Interviewer: The target is SixA, a bacterial phosphohistidine phosphatase, and the binder is a 90-residue minibinder.

Target sequence: MKIFIMRHGEADACASSDAERPLTARGQSDSVAVAKTCQAQYGALTIDKVLVSPYLRAQQTWQQIENSCFAKDVQVCEDITPYGQADDVLEYILAMTEHQNLDSVMVVSHLPLVGYLVAECVADIPAPMFTPSTLYCIEYDVIARRGEVLWSVRP

Starting binder: MTEEELKAILADPKFAKQRKFALNYLLGQIKEGKITDPEISKEEADEIVDLFDDQIYAVAEKVKDPEKRREAQRRLAAILVREVYEALAQ

Here is the predicted structure of the unmutated complex.
Amino acid sequence: MKIFIMRHGEADACASSDAERPLTARGQSDSVAVAKTCQAQYGALTIDKVLVSPYLRAQQTWQQIENSCFAKDVQVCEDITPYGQADDVLEYILAMTEHQNLDSVMVVSHLPLVGYLVAECVADIPAPMFTPSTLYCIEYDVIARRGEVLWSVRP
Amino acid sequence: MTEEELKAILADPKFAKQRKFALNYLLGQIKEGKITDPEISKEEADEIVDLFDDQIYAVAEKVKDPEKRREAQRRLAAILVREVYEALAQ
Repeated sequence: MKIFIMRHGEADACASSDAERPLTARGQSDSVAVAKTCQAQYGALTIDKVLVSPYLRAQQTWQQIENSCFAKDVQVCEDITPYGQADDVLEYILAMTEHQNLDSVMVVSHLPLVGYLVAECVADIPAPMFTPSTLYCIEYDVIARRGEVLWSVRP
Repeated sequence: MTEEELKAILADPKFAKQRKFALNYLLGQIKEGKITDPEISKEEADEIVDLFDDQIYAVAEKVKDPEKRREAQRRLAAILVREVYEALAQ
């Protein structure tokens, strides 16, 4: 199966709470640019399920890129906030994949979770750095419980 | 905010994974020669704050004035860099 892992775009520091910080104009344009680069280099993404953090900056990142993807279902996921646990998140994805017979899942989330989630999927690598709007594609073998990074796109 | 209050934020178990991720990244930057002084510039602090915007923002809930908040975030970044240098000296 494919697991797409994206960090939200650059967010404004000025908001009433961390969860309510919106994307900057740069965060919006960088997210669109990453999605368009991905489409040009790897084709339009077909995604059976998109999981999006409830934080505004993640929601807005998905909103910026949703027209560049073929997403069948989009769900707010409370487990992929900045404080989410990568091992628990991967187990949730695998259980949902089996139950719903999914071929692809996308996660729109935050540091450090996005980095640790890649390291949870791919054995023997350090958790990679994600600049804002960075997107990873992992080919994951659900039987072997192992994956490899196919590609990444940065803004 | 005081340096003690900022260190207490960084020591909170809630941020343990965020702190470890950031320290690991900063160690790499020092080894690559991209950070060369434990007393980082304002520009270096701003780059770290922007990169780790998901991790340094407990301050955002405690400091309402945007300029004072940003300065506290720079100081958190500086504390993290100094911690890496202190660990390397040991």

What is the site like?

Designer: It is mostly loops. The target's R7, R21 and R57 form a basic pocket with H8 and H110, next to a more hydrophobic surface of Y83, L111, P112, Y116 and M129. All structures and binding outcomes here are computed estimates, and none has been measured. Each trial is compared with the template, meaning the best design so far.

Interviewer: Rate the binder mutations F21M/L51N as positive, negative or null for affinity.

Designer: Strongly negative, by prediction. In the template, F21 lies against the target's L111, P112, Y116, A127 and M129, while L51 meets its M129 and T131. The mutant cannot be placed reliably on the target. Losing hydrophobic bulk is a plausible cause, but the mutations' effects cannot be separated.

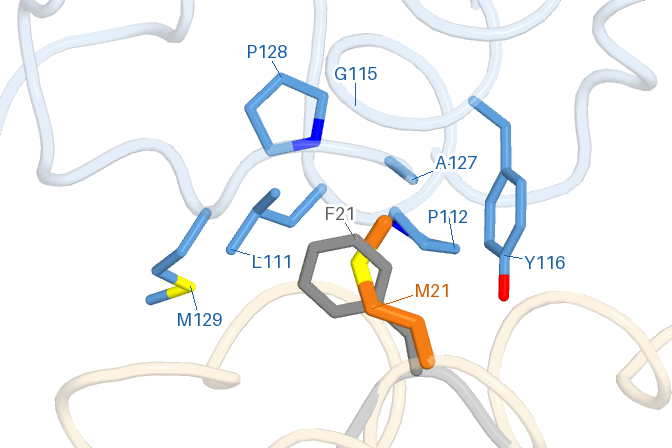
F21M is shown with the old side chain in gray, the new one in orange, and target residues including L111, Y116 and M129 in blue. The close-ups each come from a single predicted structure, whose polar contacts are dashed; the description keeps to bonds found in a majority of the models.

Interviewer: Rate L51R: helps, hurts or neutral?

Designer: It is predicted to hurt. Arginine keeps the backbone hydrogen bond to the target's R7 and still meets M129, but loses T131. Leucine's branched, uncharged side chain probably fits this spot better.

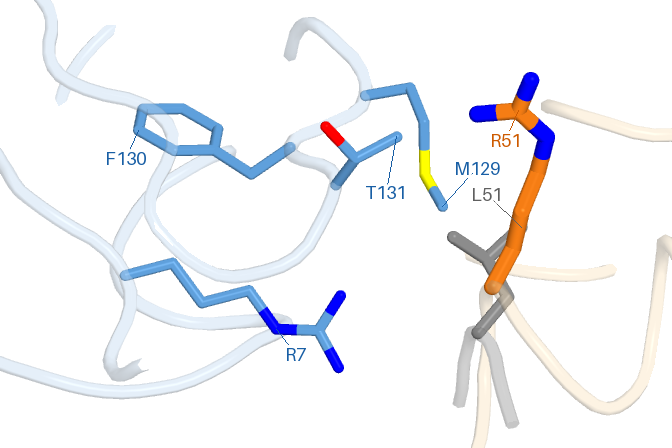
L51R is shown with target residues R7, M129 and T131.

Interviewer: Consider Q18G/Y57F. Does it raise, lower or preserve binding?

Designer: It raises predicted binding, and both mutations enter the template. Q18 hydrogen-bonds to the target's P82 backbone and rests on Y83 and P112, whereas glycine only grazes P112. Y57 lies against the target's D18 and R21, while F57 makes no lasting contact. Elsewhere, binder F21 gains target G115, and binder Q55 gains target Y83. Trimming side chains may let their neighbors settle closer, though neither mutation can be credited alone.

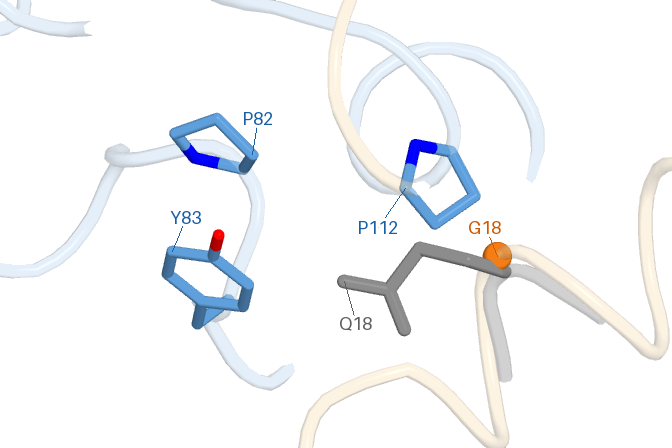
Q18G is shown with target residues P82, Y83 and P112.

Interviewer: Is K14Y/K17T positive, negative or null for affinity?

Designer: Negative, as modelled. Tyrosine sits more fully on the target's Y83 than K14 does. Threonine meets the target's P112 and Y116 but gives up K17's hydrogen bonds to Q85 and Y116. The added packing may not repay those bonds, although either mutation could be responsible.

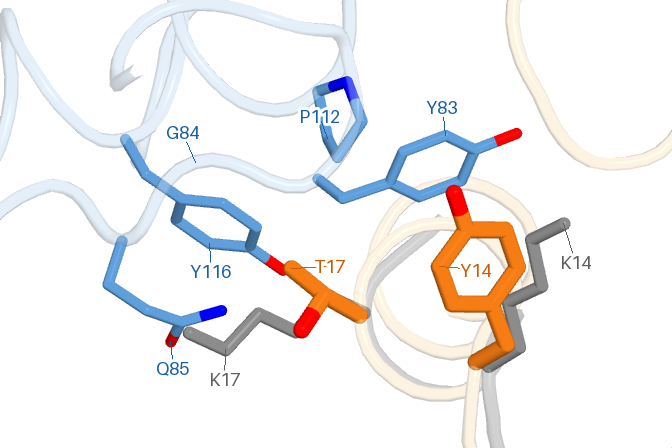
K14Y/K17T is shown with target residues Y83, Q85, P112 and Y116.

Interviewer: Does E61H help, hurt or do neither?

Designer: It is predicted to be neutral, so E61 stays. Glutamate touches the target's D18 and hydrogen-bonds to its backbone. Histidine instead leans on the target's A13 and R21, while binder D54 loses its packing against target H110. The gains and losses seem to cancel.

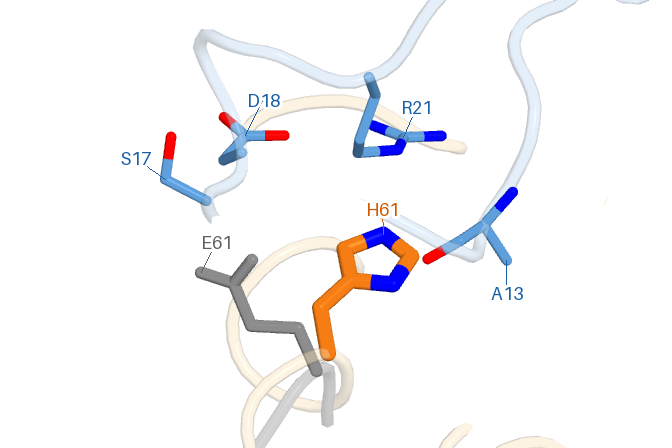
E61H is shown with target residues A13, D18 and R21.

Interviewer: Consider L51Y/P66F. Does binding rise, fall or hold?

Designer: Computed binding falls sharply. Y51 keeps the target's R7 and T131 but loses M129. F66 retains proline's contact with the target's C14 and adds A13. I suspect the rigid tyrosine ring cannot reproduce leucine's fit, but this trial does not isolate it.

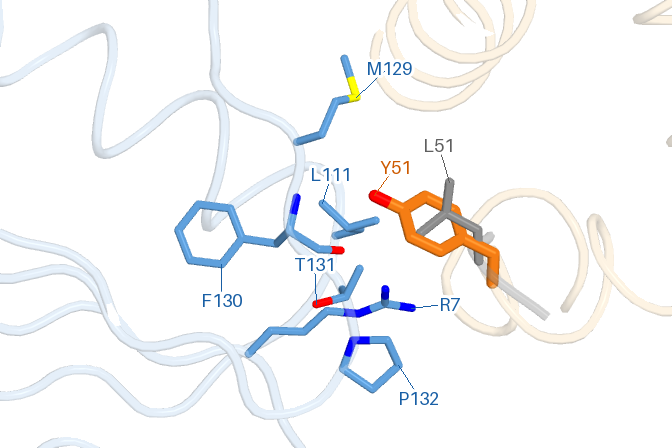
L51Y is shown with target residues R7, M129 and T131.

Interviewer: Rate K20V as positive, negative or null.

Designer: Null, by prediction, and the template keeps K20. Lysine and valine both merely brush the target's Y116, so this position probably lies too near the rim for the exchange to matter.

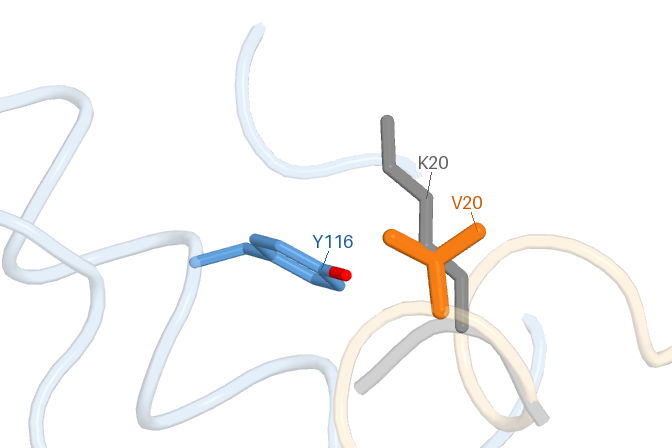
K20V is shown with target residue Y116.

Interviewer: Rate F52H: helps, hurts or neutral?

Designer: Neutral, as computed, so F52 remains. Phenylalanine presses against the target's L111 and M129, while histidine only skims them, and binder F21 loses target G115. The contacts don't explain why this looser packing is tolerated.

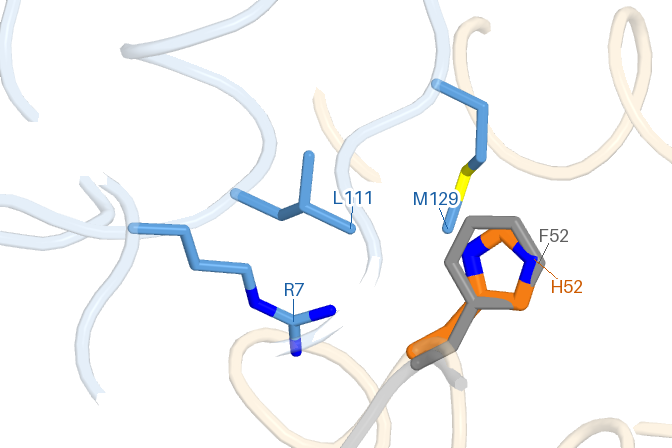
F52H is shown with target residues R7, L111 and M129.

Interviewer: Consider K14W. Does it raise, lower or preserve binding?

Designer: It lowers predicted binding. Tryptophan settles on the target's Y83, which lysine hardly reaches, but binder Q55 loses its own contact with Y83. Both aromatics tried at position 14 appear in poorer designs, which suggests that a large ring here adds contact without improving the overall fit.

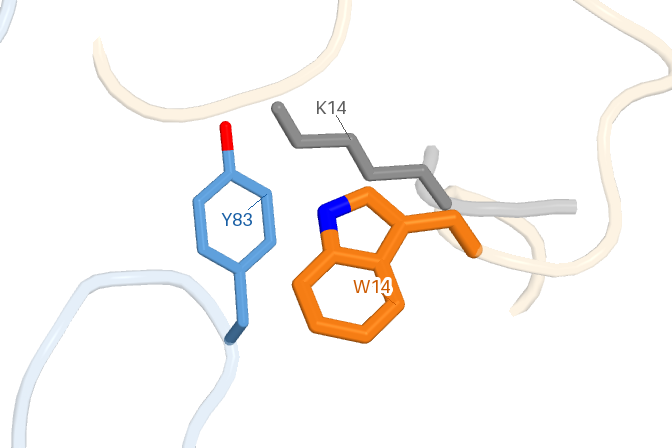
K14W is shown with target residue Y83.

Interviewer: Is Y25V/L51V positive, negative or null for affinity?

Designer: The expected effect is negative. Both valines still reach the target's M129, and V51 keeps the backbone bond to R7, but its contact with T131 is gone. Binder F21 also loses its backbone hydrogen bond to target Y116. Valine may be too short to do leucine's job, though removing the ring of Y25 could contribute.

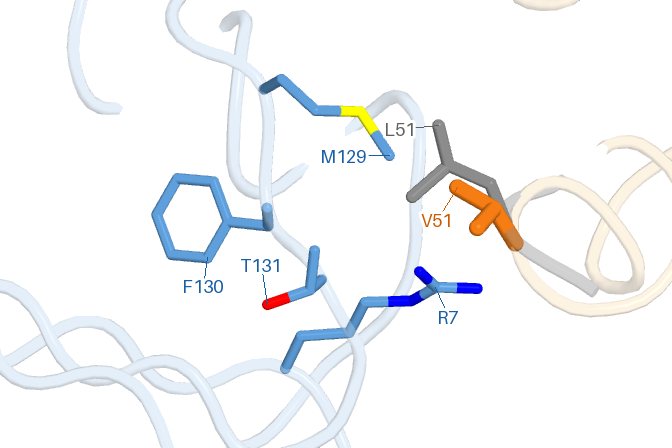
L51V is shown with target residues R7, M129 and T131.

Interviewer: And F21V/F52W: helps, hurts or neutral?

Designer: It hurts badly in the prediction. F21 spans the target's L111, P112, G115, Y116, A127 and M129, while valine reaches only Y116 and loses the backbone bond to it. W52 meets the target's L111 and M129 as F52 does, and binder K17 gains packing on target Y116. The vacated hydrophobic patch looks the likelier cause, although tryptophan's bulk is not tested alone.

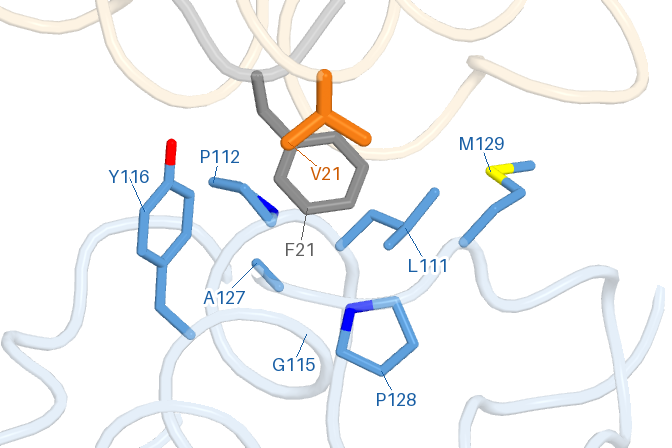
F21V is shown with target residues including L111, P112, Y116 and M129.

Interviewer: Consider P66Y. Does binding rise, fall or hold?

Designer: Modelled binding holds, and P66 stays. Proline rests on the target's C14, while tyrosine lightly touches A13 and C14. Tolerance of a ring here hints that L51Y is the more costly half of L51Y/P66F.

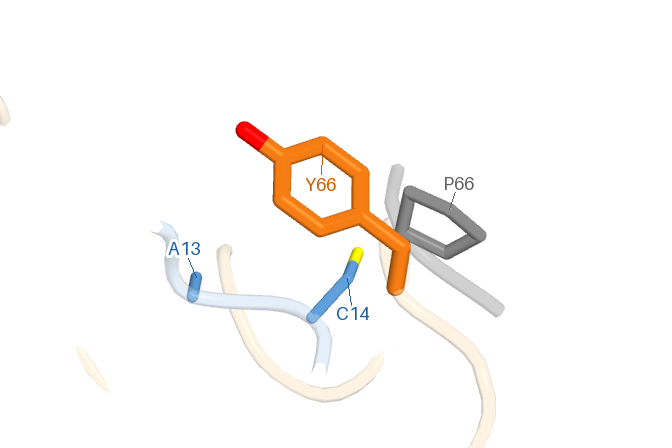
P66Y is shown with target residues A13 and C14.

Interviewer: Rate K17H/E61K as positive, negative or null.

Designer: Negative, by prediction. H17 preserves lysine's hydrogen bonds to the target's Q85 and Y116. K61 loses glutamate's hold on the target's D18 and finds no stable replacement, and binder D54 stops packing against target H8 and H110. A positive charge may be unwelcome near the basic pocket, but neither mutation is tried singly.

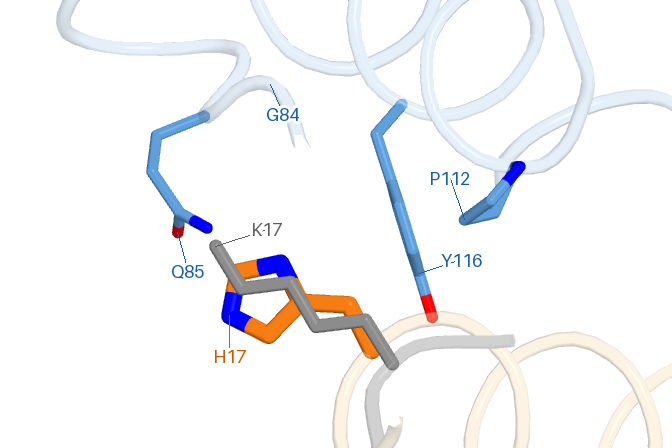
K17H is shown with target residues Q85, P112 and Y116.

Interviewer: Does L51E/E61K help, hurt or do neither?

Designer: It is predicted to hurt a great deal. E51 keeps the target's R7 and M129 but loses T131, and K61 trades the hydrogen bond to target D18 for faint contact with A13 and D18. Partly burying a charge in leucine's place is probably expensive, and E61K may add to the cost.

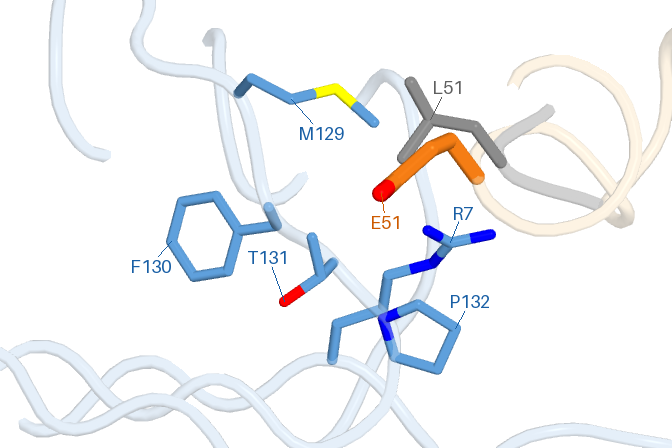
L51E is shown with target residues R7, M129 and T131.

Interviewer: Consider Q55F. Does it raise, lower or preserve binding?

Designer: It raises predicted binding greatly and joins the template. Q55 lies against the target's Y83 and P112, yet phenylalanine has no persistent target contact. Meanwhile binder F57 gains packing on target D18 and R21, and binder E61 loses its packing on D18. These contacts don't explain so large a gain, though F55 may act indirectly by shaping the binder loop that carries D53 and D54.

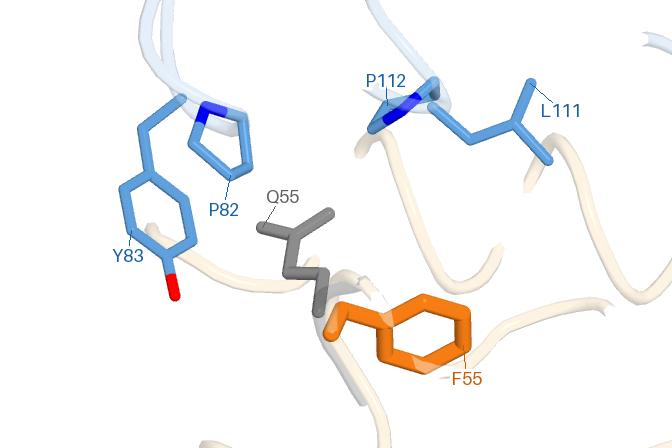
Q55F is shown with target residues P82, Y83, L111 and P112.

Interviewer: Which design is best overall?

Designer: The one carrying Q18G/Q55F/Y57F. It is predicted to bind far better than the start, and its interface is modelled with confidence.

Final binder: MTEEELKAILADPKFAKGRKFALNYLLGQIKEGKITDPEISKEEADEIVDLFDDFIFAVAEKVKDPEKRREAQRRLAAILVREVYEALAQ

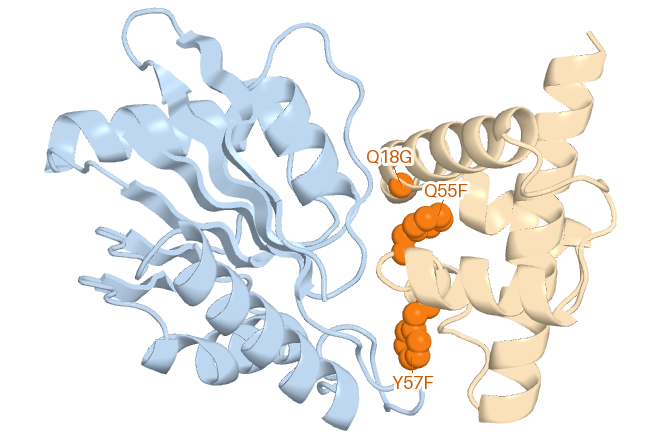
The final complex is shown with the target in pale blue, the binder in pale orange, and the side chains changed by Q18G/Q55F/Y57F as orange spheres.

Interviewer: What does this target want from a binder?

Designer: The predictions favor well-fitted hydrophobic side chains beside an acidic loop. On the binder, that means a broad ring at F21 to cover the target's L111, P112, Y116 and M129, and leucine at 51 to reach both M129 and T131. Binder Y25 and F52 add packing around target M129, while binder K17 hydrogen-bonds to target Q85. In the loop, D53 forms salt bridges with the target's R7 and R21, and D54 with its R7 and R57. No trial mutates these aspartates, so their importance is inferred from contacts.

The predictions also favor phenylalanine at binder position 55, and G18 together with F57. Positions 20, 52, 61 and 66 each tolerate a substitution without gain. They argue against replacing L51 or putting a large aromatic at 14 and, from paired mutations only, against shrinking F21 or placing lysine at 61.